Nanobody substitutions against the DRBM domain of ribonuclease 3

The starting design is a 124-residue nanobody that lies across the strands of its target and reaches a neighbouring helix, using all three CDR loops and part of its framework. The target is the DRBM domain of ribonuclease 3 from Azobacteroides pseudotrichonymphae genomovar. CFP2. All structures and binding effects here are computed, not measured.

Target sequence: NFKSKLFEWCQKHKILLQFQTLENFTDNNRNVVFQIQALLNNHIAGIGIGYSKRESQQHASQMTWRKIRT

Starting design: QVQLVESGGGLVQAGGSLRLSCAASGFTTEYTVDAWFRRAPGKEREFVAAISYDGSRTYYTDSVKGRFTISRDHAKNTVSLQMNSLRPEDTAVYYCARRVFETTSGGNRSRTYWGQGTRVTVSA

Numbering is sequential along each chain, not by an antibody scheme. Binder V33, A35, F37 and F47 gather around target F25, while binder Y31 and F101 meet target I47. Binder Y59 lies along target I49 to Y51. Each mutant is built on and compared with the template, the best design so far.

1. What happens when CDR1 takes Y31P and V33I?

Result: The mutant is a far better predicted binder and becomes the template. Proline keeps contact with target I47 but gives up the tyrosine's hydrogen bonds to target I44 and K67. The larger isoleucine trades target F25 for Q35 and I47 while keeping I49. It may fit this hydrophobic surface better, but neither substitution is tested alone.

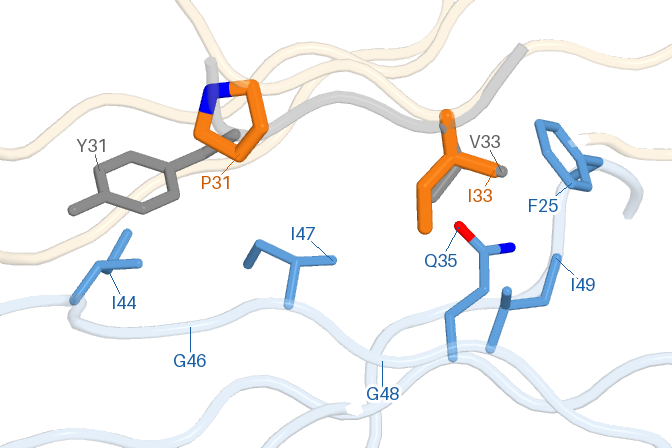
Y31P and V33I near target Q35, I47 and I49, with old side chains gray, new ones orange and target residues blue. Here and below, any dashes link polar atoms that lie close in one sampled model; the text goes by what most predictions agree on, which may be fewer bonds.

2. How do S110K and T112D in CDR3 fare?

Result: They come out level in the prediction and are not kept. Lysine forms a salt bridge with target E23, and aspartate touches target F25 as threonine does. The new charge pair brings no net gain, perhaps because water competes for it.

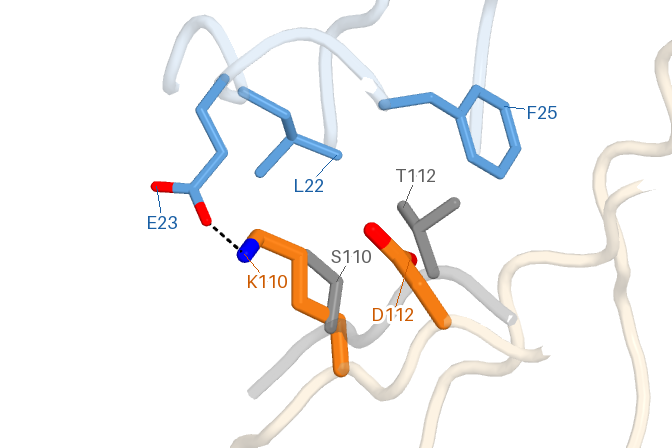
S110K and T112D beside target L22, E23 and F25.

3. What if T112D is paired with Y59L in CDR2?

Result: The pair is predicted to be tolerated, without gain, so the template stays. Leucine preserves contact with target V33, I49, G50 and Y51, although the tyrosine's hydrogen bonds to target I49 and E55 disappear. Aspartate again rests against target F25.

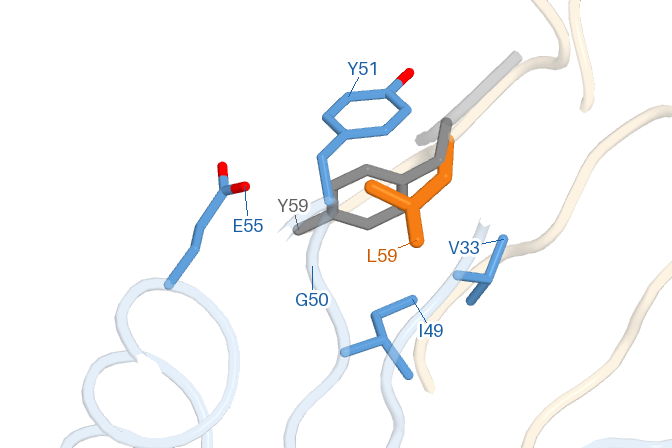
Y59L among target V33, I49, Y51 and E55.

4. What follows from R57F in CDR2 with R99L in CDR3?

Result: The mutant is far inferior by the score. In the template, R57 hydrogen-bonds to target Q62, and R99 to the backbone of target E23 and N24. Neither hydrophobic replacement can make such bonds, a plausible reason why the mutant cannot be placed reliably on the target.

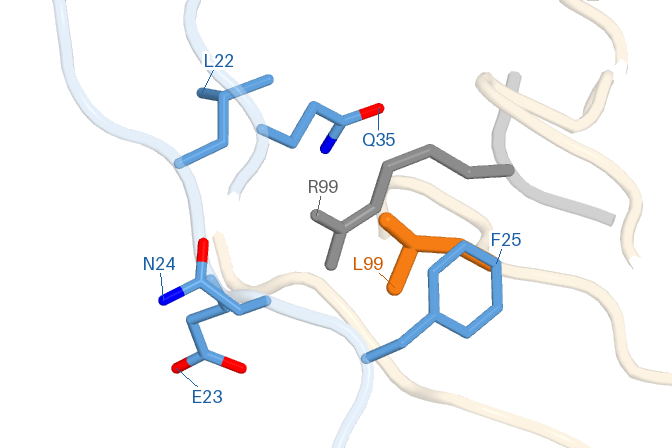
R99L with target E23, N24 and Q35.

5. What does F101Y in CDR3 do?

Result: It is predicted to be severely damaging. Phenylalanine lies against target L22 and I47, and an added hydroxyl may be too polar or bulky there. The mutant has no dependable modelled position to confirm this.

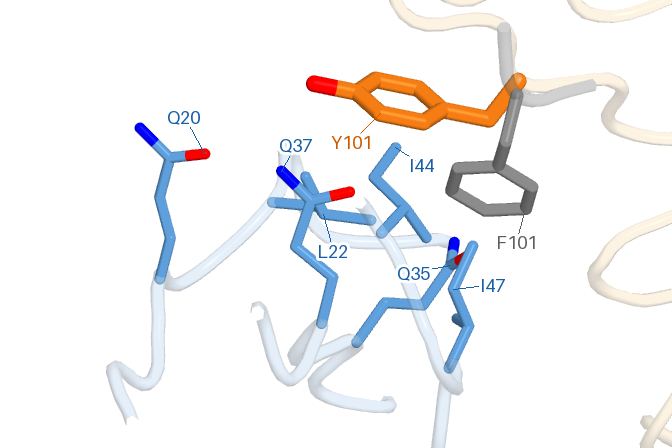
F101Y with target L22, Q35 and I47.

6. How does Y59L fare alone?

Result: It is about equal by the score and is not carried forward. Leucine again covers the tyrosine's patch around target I49 and Y51, suggesting that nonpolar contact can suffice here on this template.

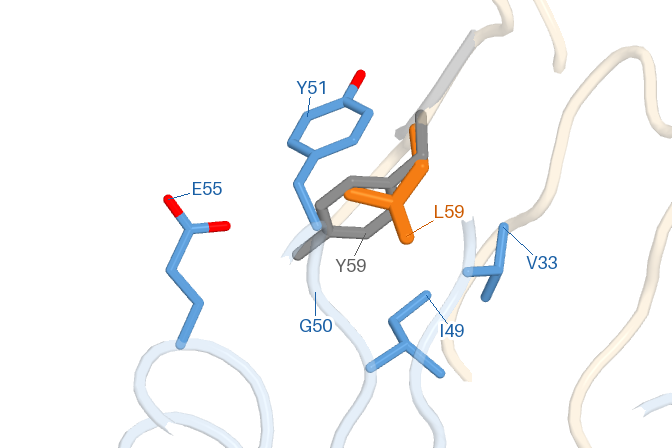
Y59L beside target I49, G50 and Y51.

7. What comes of R99Y and F101H in CDR3?

Result: The mutant comes out far behind in the prediction. Tyrosine touches target F25 and Q35 but lacks the arginine's bonds to the target backbone. The more polar histidine keeps target I47 and exchanges L22 for I44. Either change could be responsible.

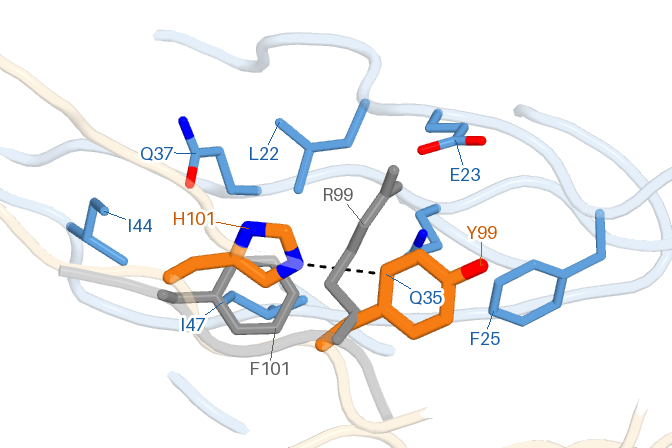
R99Y and F101H near target L22, F25, Q35 and I47.

8. What is the effect of S52H in CDR2?

Result: It is predicted to be advantageous and joins Y31P and V33I in the template. Serine scarcely reaches target I49 and H59. Histidine rests against both, adds target M63 and hydrogen-bonds to the backbone of target I47, as binder Y53 now also does. Filling this space between strand and helix appears to outweigh a lost salt bridge from binder D54 to target R66.

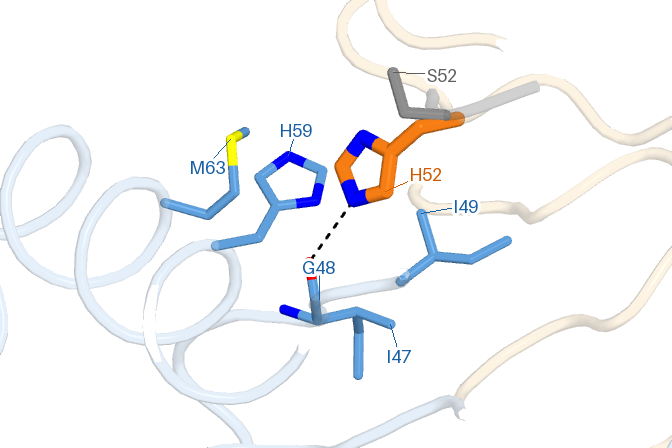
S52H among target I47, I49, H59 and M63.

9. How does the neighbouring substitution Y53Q fare?

Result: This is a much poorer predicted binder. Tyrosine lies against target I47 and M63 and bonds to the I47 backbone, whereas glutamine only grazes M63. A flexible amide seems unable to stand in for the broad ring.

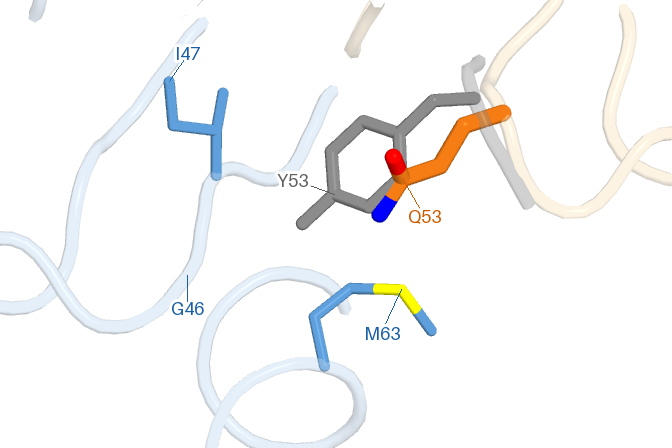
Y53Q beside target G46, I47 and M63.

10. What does T103S do in CDR3?

Result: The prediction is essentially unchanged, and the template keeps threonine. Serine, a methyl group smaller, loses contact with target H43 and the hydrogen bond to the target I44 backbone, so these probably contribute little.

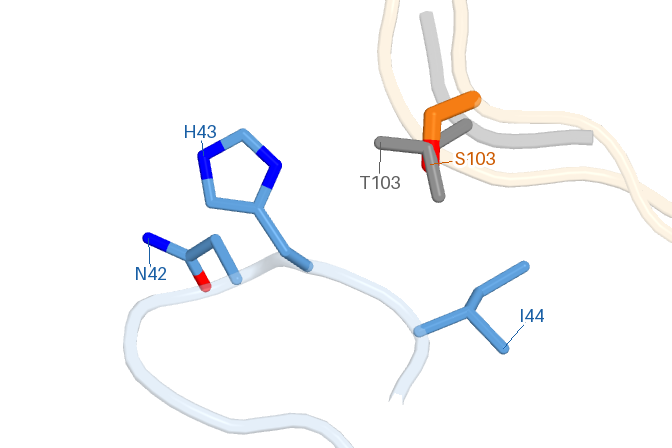
T103S beside target N42, H43 and I44.

11. What happens with Y53L in CDR2 and F101M in CDR3?

Result: The pair comes out behind in the prediction. Leucine loses the tyrosine's hold on target I47, methionine leaves target L22 for I44 and A45 while retaining I47, and the nanobody shifts. The rings may help seat it, though their effects are not separated.

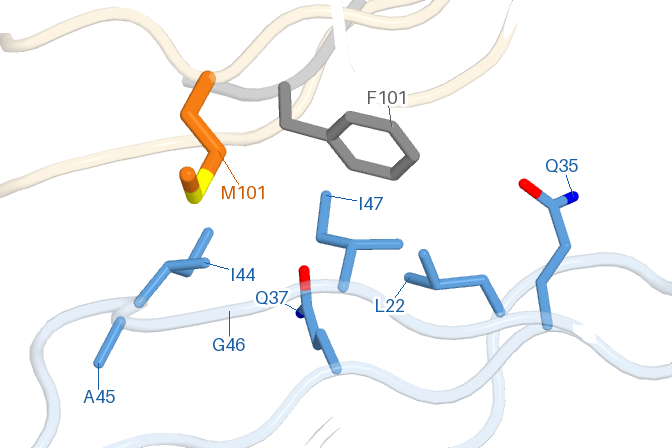
F101M near target L22, I44, A45 and I47.

12. How do R99L and N108L in CDR3 compare with the template?

Result: They are far inferior by the score, and no trustworthy placement emerges. In the template, R99 hydrogen-bonds to target E23 and Q35, and N108 to the backbone of target N42 and I44. Leucine side chains cannot do this, which may leave the loop unanchored.

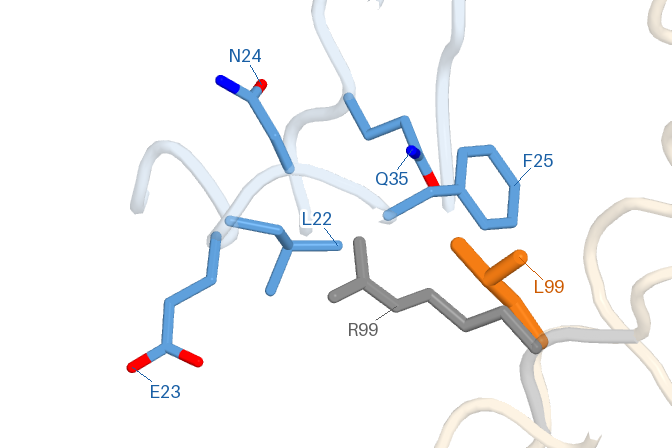
R99L laid onto the template's pose, with target E23, N24 and Q35.

13. What about F101L with N108H in the same loop?

Result: Together they are predicted to be highly damaging. Leucine touches target I44 and I47 but misses L22. Histidine keeps target I44 but loses L39 and the asparagine's backbone hydrogen bonds. Both losses may matter.

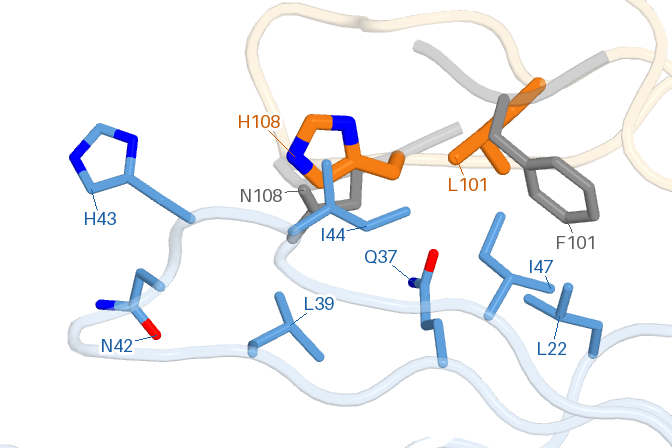
F101L and N108H near target L22, L39, I44 and I47.

14. What does R57Y in CDR2 do?

Result: The mutant is a poorer predicted binder. Like arginine, the uncharged tyrosine touches target H59 and hydrogen-bonds to target Q62. Framework contacts with target R30 and N31 vanish, but they also do in tolerated mutants, so the contacts leave this outcome unexplained.

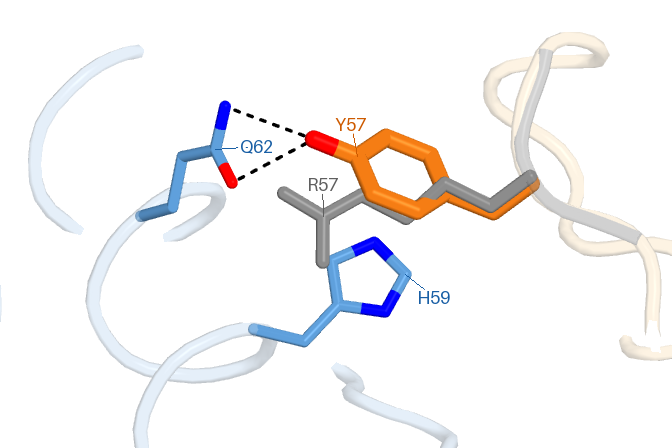
R57Y beside target H59 and Q62.

15. How does R99H in CDR3 fare?

Result: It falls far behind in the prediction, with no reliable placement. Histidine is shorter than arginine and mostly neutral, so it probably cannot span target L22, E23 and Q35 in the same way. Here, changing position 99 alone is enough for a large loss.

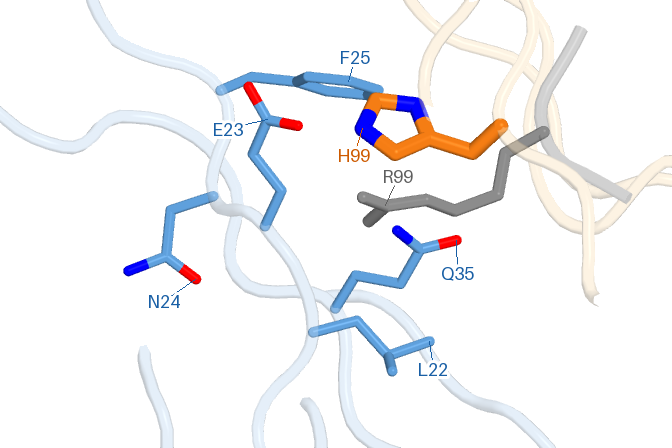
R99H with target L22, E23 and Q35.

16. What follows from P31W in CDR1 with Y59L in CDR2?

Result: The mutant is inferior by the score. Proline only brushes target I47, while tryptophan spreads over target I44 to I47 and K67, yet the wider contact brings no net benefit. Leucine loses the bond to the target I49 backbone. Y59L is tested alone only before S52H, so the blame cannot be fixed on tryptophan.

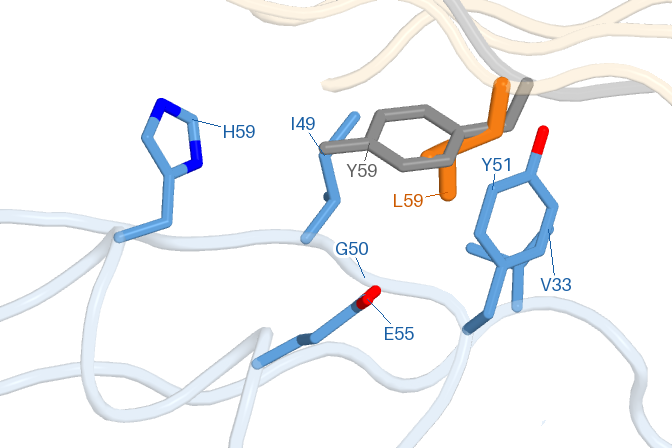
Y59L near target V33, I49, Y51 and H59.

17. What is the effect of Y59M in CDR2?

Result: It is predicted to be damaging. Methionine still meets target V33 and I49 to Y51 but lacks the backbone hydrogen bond. Leucine lacks it too and is tolerated earlier, so methionine's flexibility or the changed template may account for the difference.

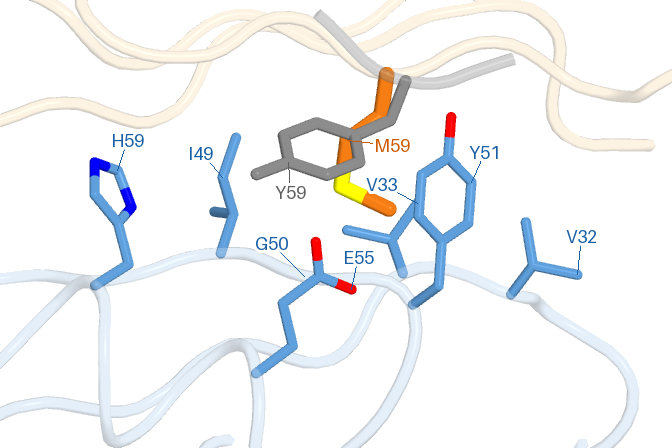
Y59M among target V33, I49, G50 and Y51.

18. What happens with Y59Q in CDR2 and F101M in CDR3?

Result: The mutant is a far poorer predicted binder. Glutamine bonds to the backbone of target V32 and G50 but leaves I49, methionine keeps target L22 but leaves I47, and the nanobody moves. The new polar bonds apparently cannot repay the lost hydrophobic contact.

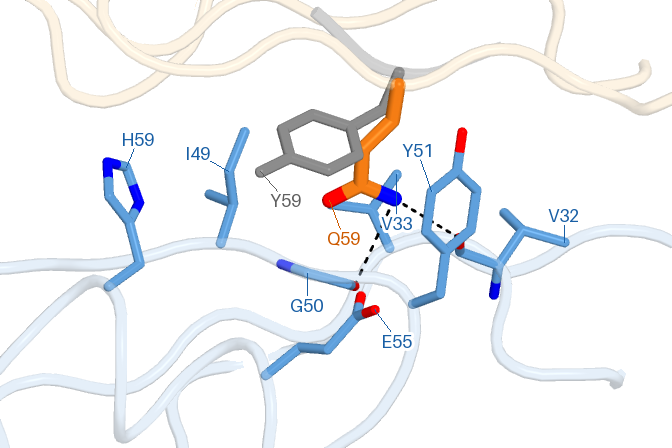
Y59Q near target V32, I49, G50 and Y51.

The best design overall is mutant 8, which carries Y31P, V33I and S52H. It is a far better predicted binder than the start, and its interface is modelled with confidence.

Final design: QVQLVESGGGLVQAGGSLRLSCAASGFTTEPTIDAWFRRAPGKEREFVAAIHYDGSRTYYTDSVKGRFTISRDHAKNTVSLQMNSLRPEDTAVYYCARRVFETTSGGNRSRTYWGQGTRVTVSA

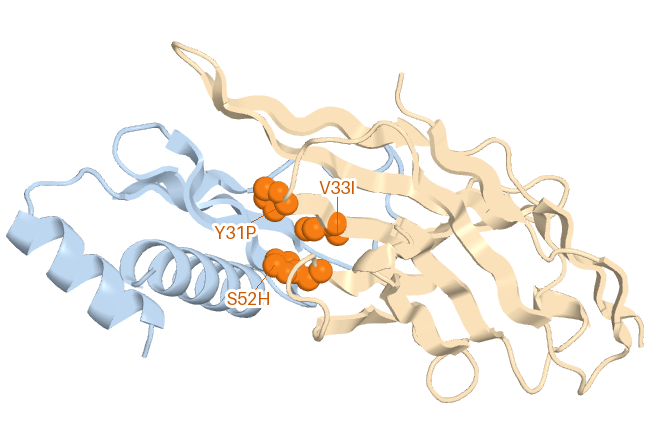
The final complex, with the target pale blue, the binder pale orange and the Y31P, V33I and S52H side chains as orange spheres.

The predictions favor a binder that covers the target's hydrophobic strand residues and hydrogen-bonds to the nearby backbone. In CDR1 they favor P31 together with I33, whose branched side chain meets target F25, I47 and I49. In CDR2 they favor rings that combine packing with hydrogen bonding: H52 between strand and helix, Y53 against target I47 and M63, and Y59 along target I49 to Y51, although leucine serves there on an earlier template. Arginine is preferred to tyrosine at binder position 57.

In CDR3 they favor the long, hydrogen-bonding R99 near target E23 and Q35, and the nonpolar ring of F101 against target L22 and I47. The small amide of binder N108 probably helps too, though it is never changed alone. The aromatic framework residues F37, F47 and W114 add contact but are untested.

The predictions argue against replacing binder R99, adding a hydroxyl to F101 or removing the ring of Y53. An extra salt bridge or a bulkier side chain does not by itself ensure better predicted binding.